# A nanobody against a Butyrivibrio NifB/NifX protein

A helix-borne phenylalanine, with lysines and an arginine for neighbours, was the most distinctive residue of this site. It belongs to the target, a NifB/NifX family molybdenum-iron cluster-binding protein from an unclassified Butyrivibrio. Every structure and binding verdict here came from computation, not experiment.

Target sequence: MSYLIAVATSDGEIIDTHFGHADSFLILEVDEDGNYEEIEERDVRSACGGGEDCVRCSGSIMNDVAENLKDVDFVLCARSGPHAEEVLRRYGIAILDVIMPIDKAVPKIHKFRERYRTNVLI

Starting nanobody: QVQLQESGGGLVQAGGSLRLSCAASGSIEDLYLAGWYRQAPGKEREFVAGILSGGTAYYADSVKGRFTISRDNAKNTVYLQMNSLKPEDTAVYYCAVAEYEINVDSRLWAFFMDYWGQGTQVTVSS

Modelled complex:
């Protein structure tokens, strides 16, 4: 059974973007063997618009982003925060803050997911 | 590519001390996280201690106050000083490092380790 990962990335290669600053997410479909394909790029409104001028993020926009991603199992971004984590958790979406190449991250997520499913844990 | 070699394991009586070393085949100064894990027969591998590139150290509750993790970037080596050893500390100890920045809960660090050593046996007799 395949699953989806949303990645906040500026170049399509490195997970490098803050969740709230992302204008789009790269969507990966991962098969049961851990192989993946990029299937689309989803546009979203930036919850923390205004770049460095924004000291706070819009909770309503963040909820809209989470709704847009409700079919996704994992979100990978450079940074998020407890609010983003809380909102996404309500949709059953795990968010992980990492800065690394996408092709290094996906195998790690796949291994984590297999361990999680096998142990029937969080 | 980084290769890790543990040493310093062995047999020790309860209450004793051991110092584990993890020698890296490359510079560890640029690695984000180094850590120690252990696995006893029939049990899952568990986190023991970790140290960030900036020197901040983290410990499992079961070893806090008894074990100290450190790193020597000039020698490309990570250490685990184990004091007041108990029979329950008996396990194979593994060194692990993560190359990339991870800002996840420490319970998830194992999934993001890029390189693992082969392990060194620590046996604590009662």
């Amino acid at each position: 059974m395949s699953y989806l990962i949303a990645v906040a990335t500026s170049d399509g290669e490195i997970i490098d973007t803050h969740f709230g600053h992302a204008d789009s997410f790269l969507i990966l479909e991962v098969d049961e063997d851990g192989n993946y394909e990029e299937i689309e790029e989803r546009d979203v409104r930036s919850a923390c618009g205004g770049g460095e001028d924004c000291v706070r993020c819009s909770g309503s926009i963040m909820n809209d982003v989470a709704e847009n991603l409700k079919d996704v199992d994992f979100v990978l971004c450079a940074r998020s925060g407890p609010h983003a984590e809380e909102v996404l958790r309500r949709y059953g979406i795990a968010i992980l803050d990492v800065i690394m190449p996408i092709d290094k991250a996906v195998p790690k997520i796949h291994k984590f997911r297999e361990r999680y499913r096998t142990n029937v844990l969080i | 590519q980084v290769q890790l070699q543990e040493s310093g394991g062995g047999l020790v009586q309860a209450g004793g001390s051991l110092r584990l070393s993890c020698a890296a085949s490359g510079s560890i100064e640029d690695l984000y996280l180094a850590g120690w894990y252990r696995q006893a027969p029939g049990k899952e591998r568990e986190f023991v201690a970790g140290i960030l590139s900036g020197g901040t150290a983290y410990y499992a509750d079961s070893v806090k106050g008894r074990f100290t993790i450190s790193r020597d970037n000039a020698k490309n080596t990570v250490y685990l000083q184990m004091n007041s050893l108990k029979p329950e500390d008996t396990a194979v100890y593994y060194c692990a490092v993560a190359e990339y920045e991870i800002n996840v809960d420490s319970r998830l660090w194992a999934f993001f380790m890029d390189y693992w050593g082969q392990g060194t046996q620590v046996t604590v007799s009662s």

Numbering is sequential along each chain, with no antibody scheme applied. At the start, CDR3 made nearly the whole interface. Its Glu101 and Asn103 formed backbone hydrogen bonds with target Ile99 and Asp97, while its Leu108 and Phe111 lay against that phenylalanine, target Phe112. The binder had a Phe112 of its own. Each trial mutated the incumbent, the best design so far.

## The target strand and its flanks

In trial 1, Leu31→Ile with Ile102→Val was predicted to favor complex formation, and the pair entered the incumbent. Binder position 31, in CDR1, made no lasting target contact in either form, and position 102 stayed against target Val98 despite losing a methyl group. The contacts did not explain the gain.

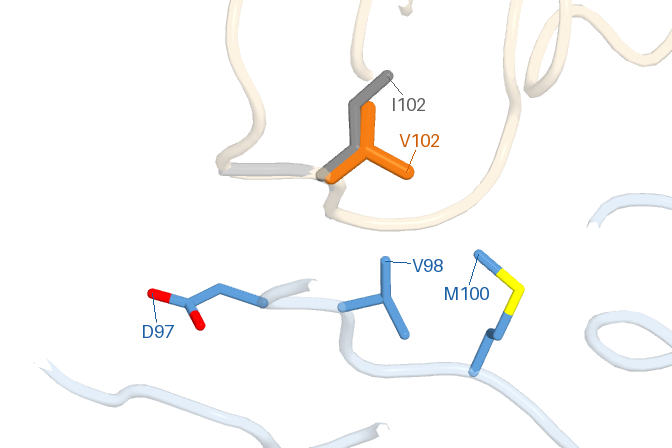
Ile102→Val near target Asp97, Val98 and Met100, with the old side chain gray, the new one orange and target residues blue. Throughout, dashed lines are the polar contacts of just the one model drawn; the text counts only contacts that most of the models share.

With Tyr100→Ala and Glu101→Asp installed in trial 2, the nanobody was expected to be a far inferior binder. Tyr100 had covered target Met100, Pro101 and Lys104, and Glu101 had paired with target Ile99. The variant could not be placed reliably. Since aspartate retains the same backbone groups, I suspected the missing ring, though the mutations were not separated.

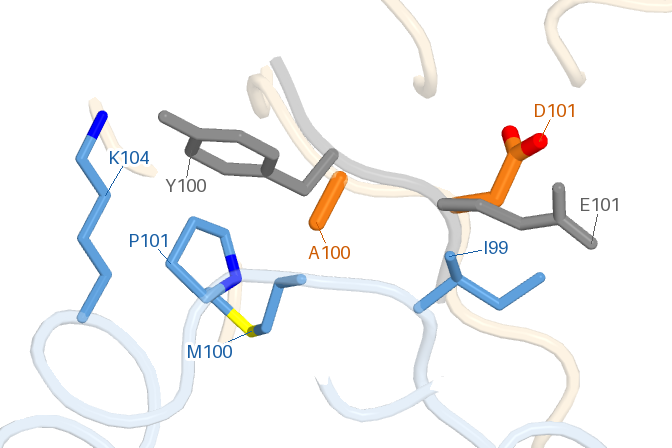
Tyr100→Ala and Glu101→Asp beside target Ile99, Met100, Pro101 and Lys104.

In trial 3, the modelled complex bearing Val104→Thr, Phe111→Tyr and Phe112→Tyr was much looser than the incumbent's. Val104 had rested on target Leu96, Phe111 on target Phe112, Arg115 and Tyr116, and binder Phe112 on target Val98 and Lys108. No convincing arrangement emerged. Each mutation introduced a hydroxyl, which may have been costly to bury without a partner.

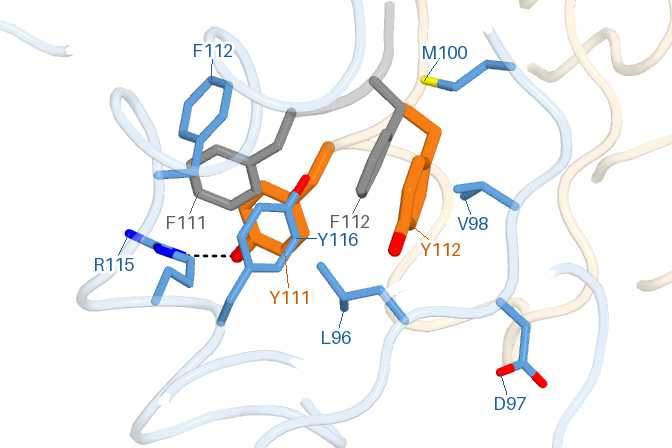
Phe111→Tyr and Phe112→Tyr with target Val98, Met100, Phe112, Arg115 and Tyr116.

Set against the incumbent, the Tyr100→Phe and Asp114→Tyr variant of trial 4 was predicted to bind far more weakly. Its position on the target was uncertain. It lacked both the hydroxyl of the ring lying on target Met100, Pro101 and Lys104 and the carboxylate that had formed a salt bridge with target Lys108. Either loss could have mattered.

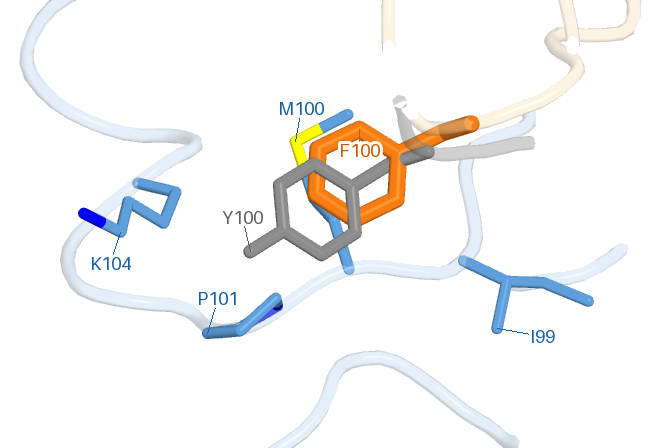
Tyr100→Phe, superimposed on the earlier design's pose, near target Met100, Pro101 and Lys104.

## Between strand and helix

Leu108→Met, alone in trial 5, outperformed the incumbent in the calculations and was kept. Leucine had touched target Phe112 and Ile122, whereas methionine reached target Leu96, Phe112 and Leu121. Its longer, unbranched chain probably fitted better between the strand and the helical residues.

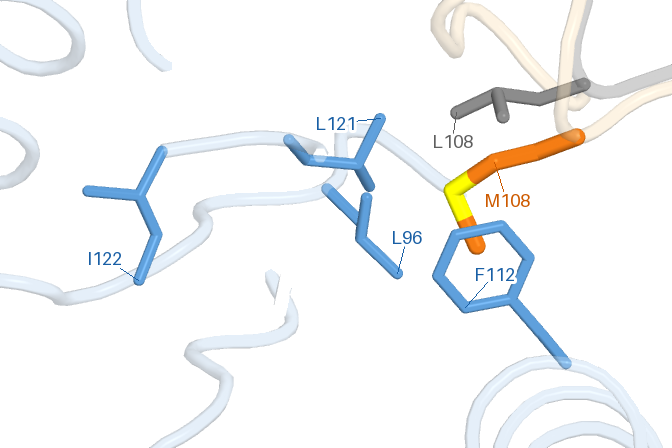
Leu108→Met among target Leu96, Phe112, Leu121 and Ile122.

Following Val104→Trp, Phe112→Glu and Met113→Trp in trial 6, predicted binding fell sharply, and no dependable complex was found. Binder Phe112 had sat against target Val98, Met100 and Lys108, largely nonpolar surroundings for a carboxylate. The tryptophans may also have been too bulky where Val104 had met target Leu96 and Met113 had grazed target Lys108.

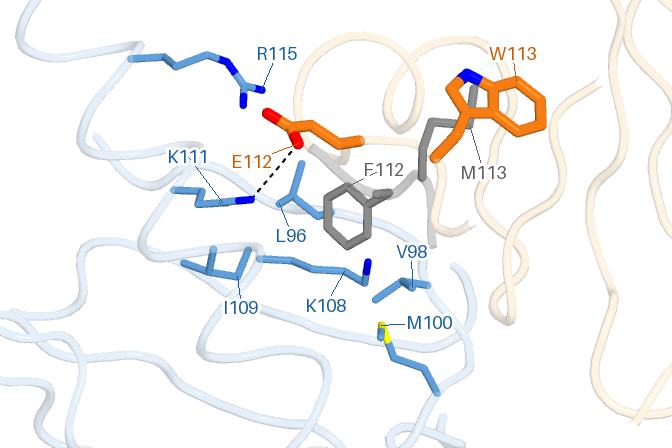
Phe112→Glu and Met113→Trp near target Val98, Met100, Lys108 and Lys111.

In trial 7, Met108→Val with Phe112→Trp was computed to disfavor complex formation. Valine kept target Phe112 and Leu121 but fell short of Leu96, while tryptophan added target Ile109 to the old ring's contacts. Elsewhere, binder Val104 left target Leu96 and binder Phe111 left target Lys111. The larger ring apparently could not repay these losses and may have caused some.

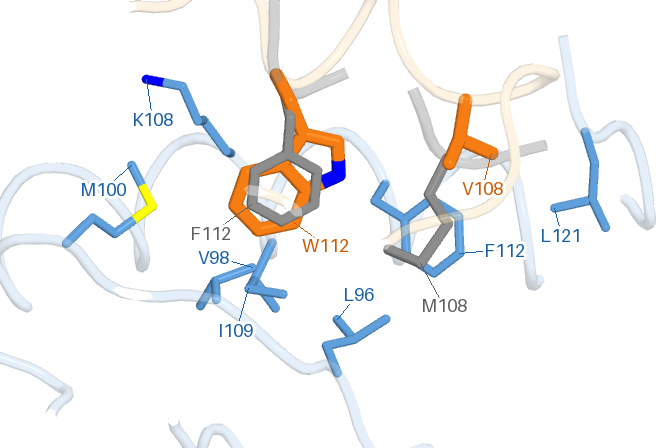
Met108→Val and Phe112→Trp with target Leu96, Val98, Ile109, Phe112 and Leu121.

With Val104→Ile, Asp105→Pro and Arg107→Leu in place, trial 8 gave a predicted superior binder, which became the incumbent. Ile104 stayed on target Leu96, and Pro105 settled against target Leu121, which aspartate had only brushed. Arg107 had skimmed target Val120 and Leu121, but leucine lay firmly against target Phe112, Tyr116 and Val120. Trading charges for hydrocarbon plausibly suited this greasy patch, although no single mutation could be credited. The gain came despite binder Phe111 leaving target Arg115 and binder Phe112 leaving target Val98.

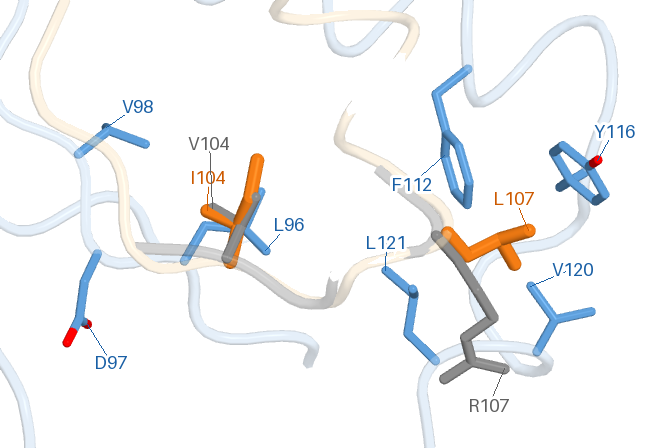
Val104→Ile and Arg107→Leu with target Leu96, Phe112, Tyr116 and Val120.

In trial 9, the complex carrying Phe111→Asn and Asp114→Asn was modelled as looser than the incumbent's. Phe111 had spanned target Lys111, Phe112 and Tyr116, of which asparagine retained only Phe112. At binder position 114, the salt bridge to target Lys108 dwindled to a glancing touch. Lost surface and lost charge could both have contributed.

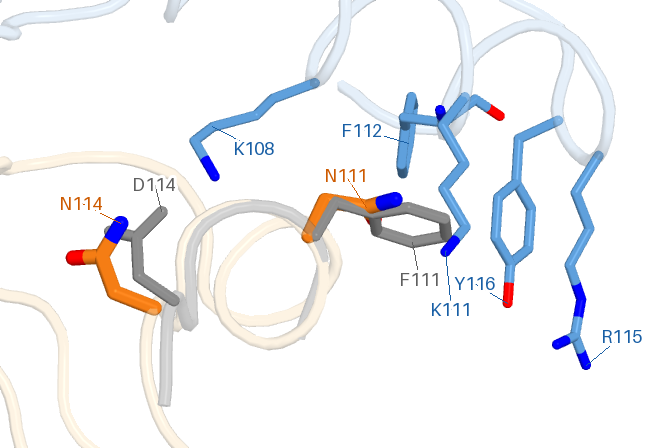
Phe111→Asn and Asp114→Asn facing target Lys108, Lys111, Phe112 and Tyr116.

## Around target Met100

Compared with the incumbent, the Tyr100→Thr variant of trial 10 was expected to bind more weakly. Threonine held target Met100 but not Pro101 or Lys104, and neighbouring Glu101 lost its backbone bond and packing with target Ile99. New contacts further along CDR3, with target Asp97, Leu96 and Leu121, did not compensate. I inferred that the tyrosine helped seat the adjacent backbone.

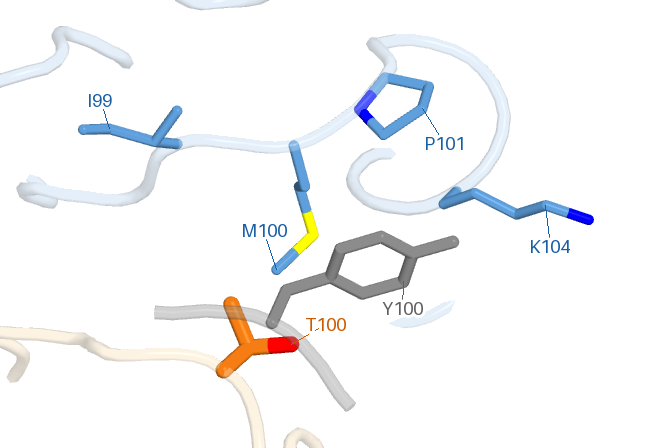
Tyr100→Thr beside target Ile99, Met100, Pro101 and Lys104.

Trial 11 assessed Tyr100→Trp, Val102→Ala and Phe112→Tyr, and the modelled binder fell far short of the incumbent. Tryptophan kept target Met100 and Pro101 but missed Lys104, and alanine scarcely reached target Val98, where valine had packed. Tyr112 retained target Met100 and Lys108, adding contact with Val98 and a backbone hydrogen bond with Lys108. These additions may have been outweighed by the losses at positions 100 and 102.

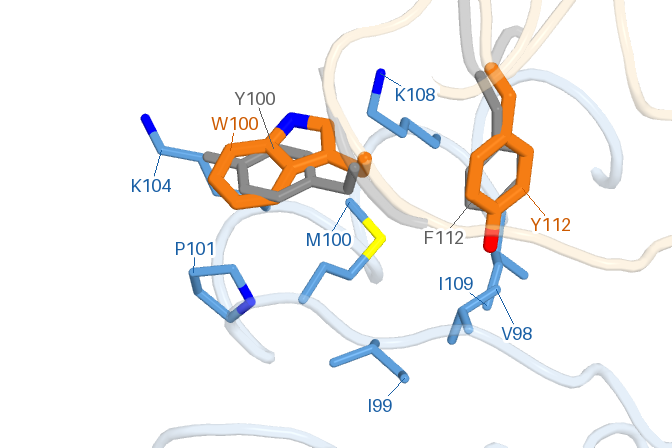
Tyr100→Trp and Phe112→Tyr around target Val98, Met100, Pro101, Lys104 and Lys108.

After Phe112→Leu alone in trial 12, computed binding was greatly reduced. The ring had lain against target Met100 and Lys108, and without it the binder found no well-defined position. Leucine is also hydrophobic, so this spot seemed to require phenylalanine's size or flat shape too.

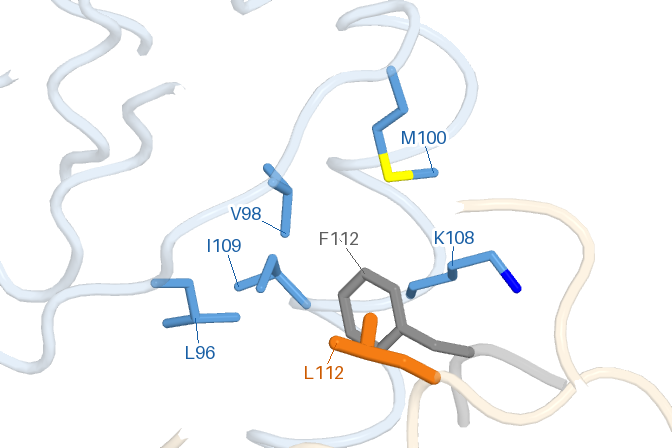
Phe112→Leu near target Val98, Met100, Lys108 and Ile109.

In trial 13, Pro105→Tyr with Phe112→Asn was predicted to disfavor complex formation strongly. A bulky ring replaced the proline on target Leu121, and a small amide replaced the ring on target Met100 and Lys108. No trustworthy geometry resulted. Given trial 12, the loss of phenylalanine might have sufficed, leaving the effect of Tyr105 unknown.

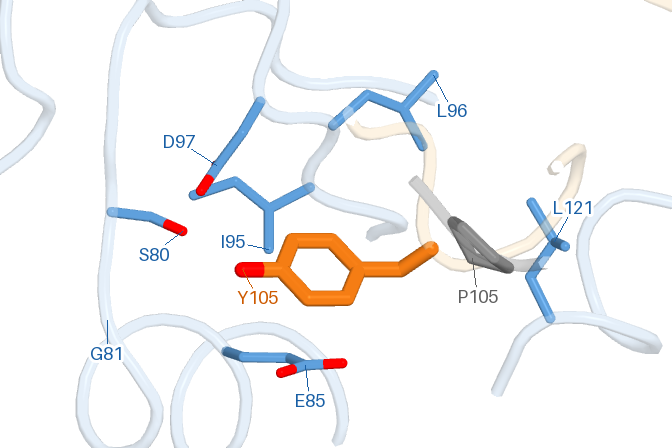
Pro105→Tyr, superimposed on the earlier design's pose, near target Leu96, Asp97 and Leu121.

With Tyr100→Ile installed in trial 14, the nanobody was expected to be an inferior binder. Isoleucine merely grazed target Met100 and gave up Pro101 and Lys104. Binder Glu101 again lost its hold on target Ile99, and Asp114 lost its salt bridge, although Asn103 gained a hydrogen bond to target Asp97 and Pro105 reached target Leu96. As with threonine, a β-branched side chain seemed unable to replace the ring's reach.

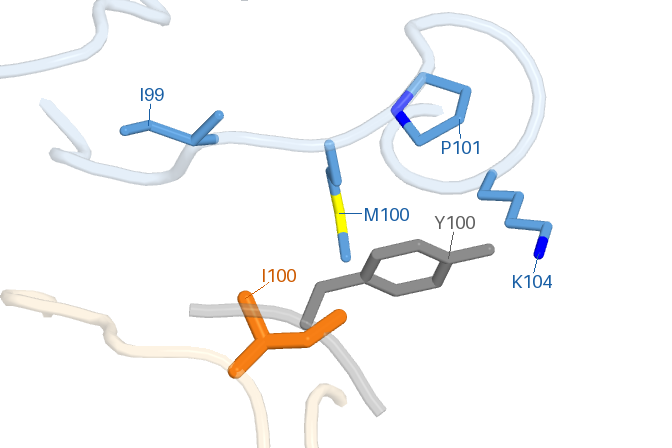
Tyr100→Ile beside target Ile99, Met100, Pro101 and Lys104.

## Target Leu96 and the helical face

In trial 15, the predicted complex bearing Val102→Ile and Ile104→Tyr was far looser than the incumbent's. Ile102 touched target Leu96 as well as Val98, but Tyr104 abandoned Leu96 and found no stable partner. Binder Glu101, Pro105 and Leu107 lost packing on target Ile99, Leu121 and Val120, while Met108 gained target Phe74 and Ile109 and Phe111 regained target Arg115, suggesting a shifted loop. Isoleucine had occupied position 102 at the start, so I suspected the tyrosine more.

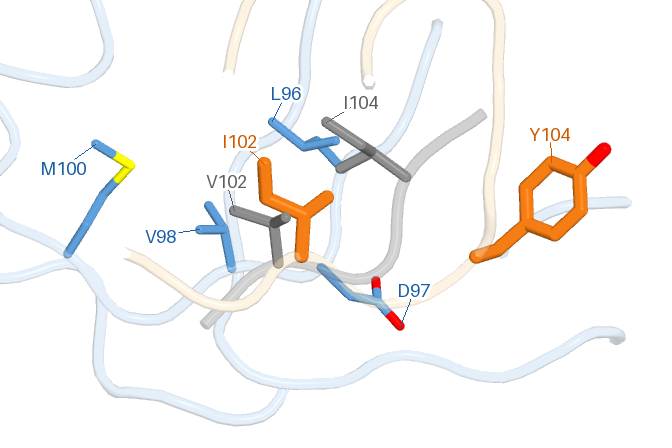
Val102→Ile and Ile104→Tyr along target Leu96, Asp97, Val98 and Met100.

Trial 16 assessed Tyr100→Gln, Leu107→Val and Phe111→Arg, which underperformed the incumbent by a wide computed margin. No credible binding mode appeared. The variant lost the ring on target Met100 and Pro101 and shortened the side chain on target Phe112, Tyr116 and Val120. It also put a positive charge where Phe111 had met target Lys111, possibly adding repulsion.

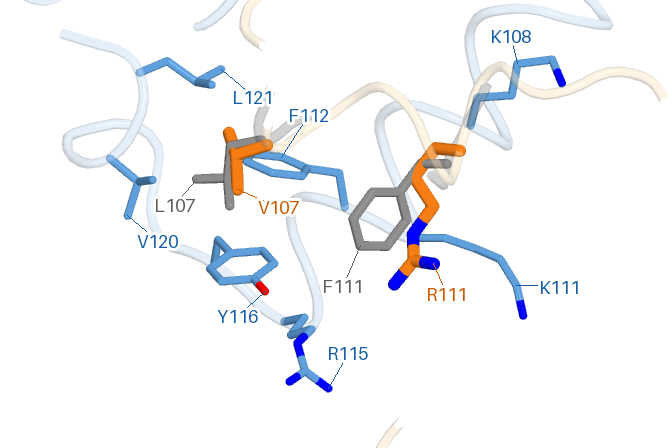
Leu107→Val and Phe111→Arg facing target Lys111, Phe112, Arg115, Tyr116 and Val120.

## The whole interface

The best design was that of trial 8, carrying Leu31→Ile, Ile102→Val, Val104→Ile, Asp105→Pro, Arg107→Leu and Leu108→Met. It was predicted to bind far better than the starting nanobody, through a confidently modelled interface that also included a salt bridge from framework Glu44 to target Arg115.

Final sequence: QVQLQESGGGLVQAGGSLRLSCAASGSIEDIYLAGWYRQAPGKEREFVAGILSGGTAYYADSVKGRFTISRDNAKNTVYLQMNSLKPEDTAVYYCAVAEYEVNIPSLMWAFFMDYWGQGTQVTVSS

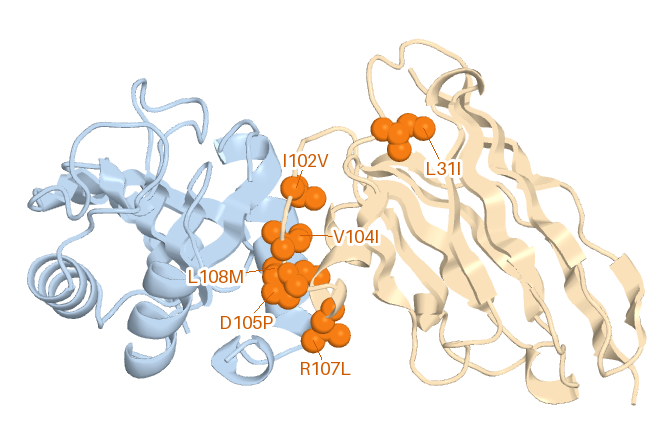
The final complex, with the target pale blue, the binder pale orange and side chains that differ from the start as orange spheres.

The predictions favored a CDR3 whose backbone paired with target Ile99 and Asp97 through positions 101 and 103, with aromatic rings on either side. Single mutations supported tyrosine at binder position 100, over target Met100 and Pro101, and phenylalanine at 112, against target Met100 and Lys108. They also supported methionine at 108, reaching target Leu96, Phe112 and Leu121.

On the less direct evidence of combined mutations, the predictions favored compact nonpolar side chains at binder Val102, Ile104, Pro105 and Leu107, a phenylalanine at 111 on the helical face, and an aspartate at 114 opposite target Lys108. They argued against shrinking the rings at 100 and 112, placing polar or charged groups at 111 and 112, and crowding position 104 with a large aromatic side chain.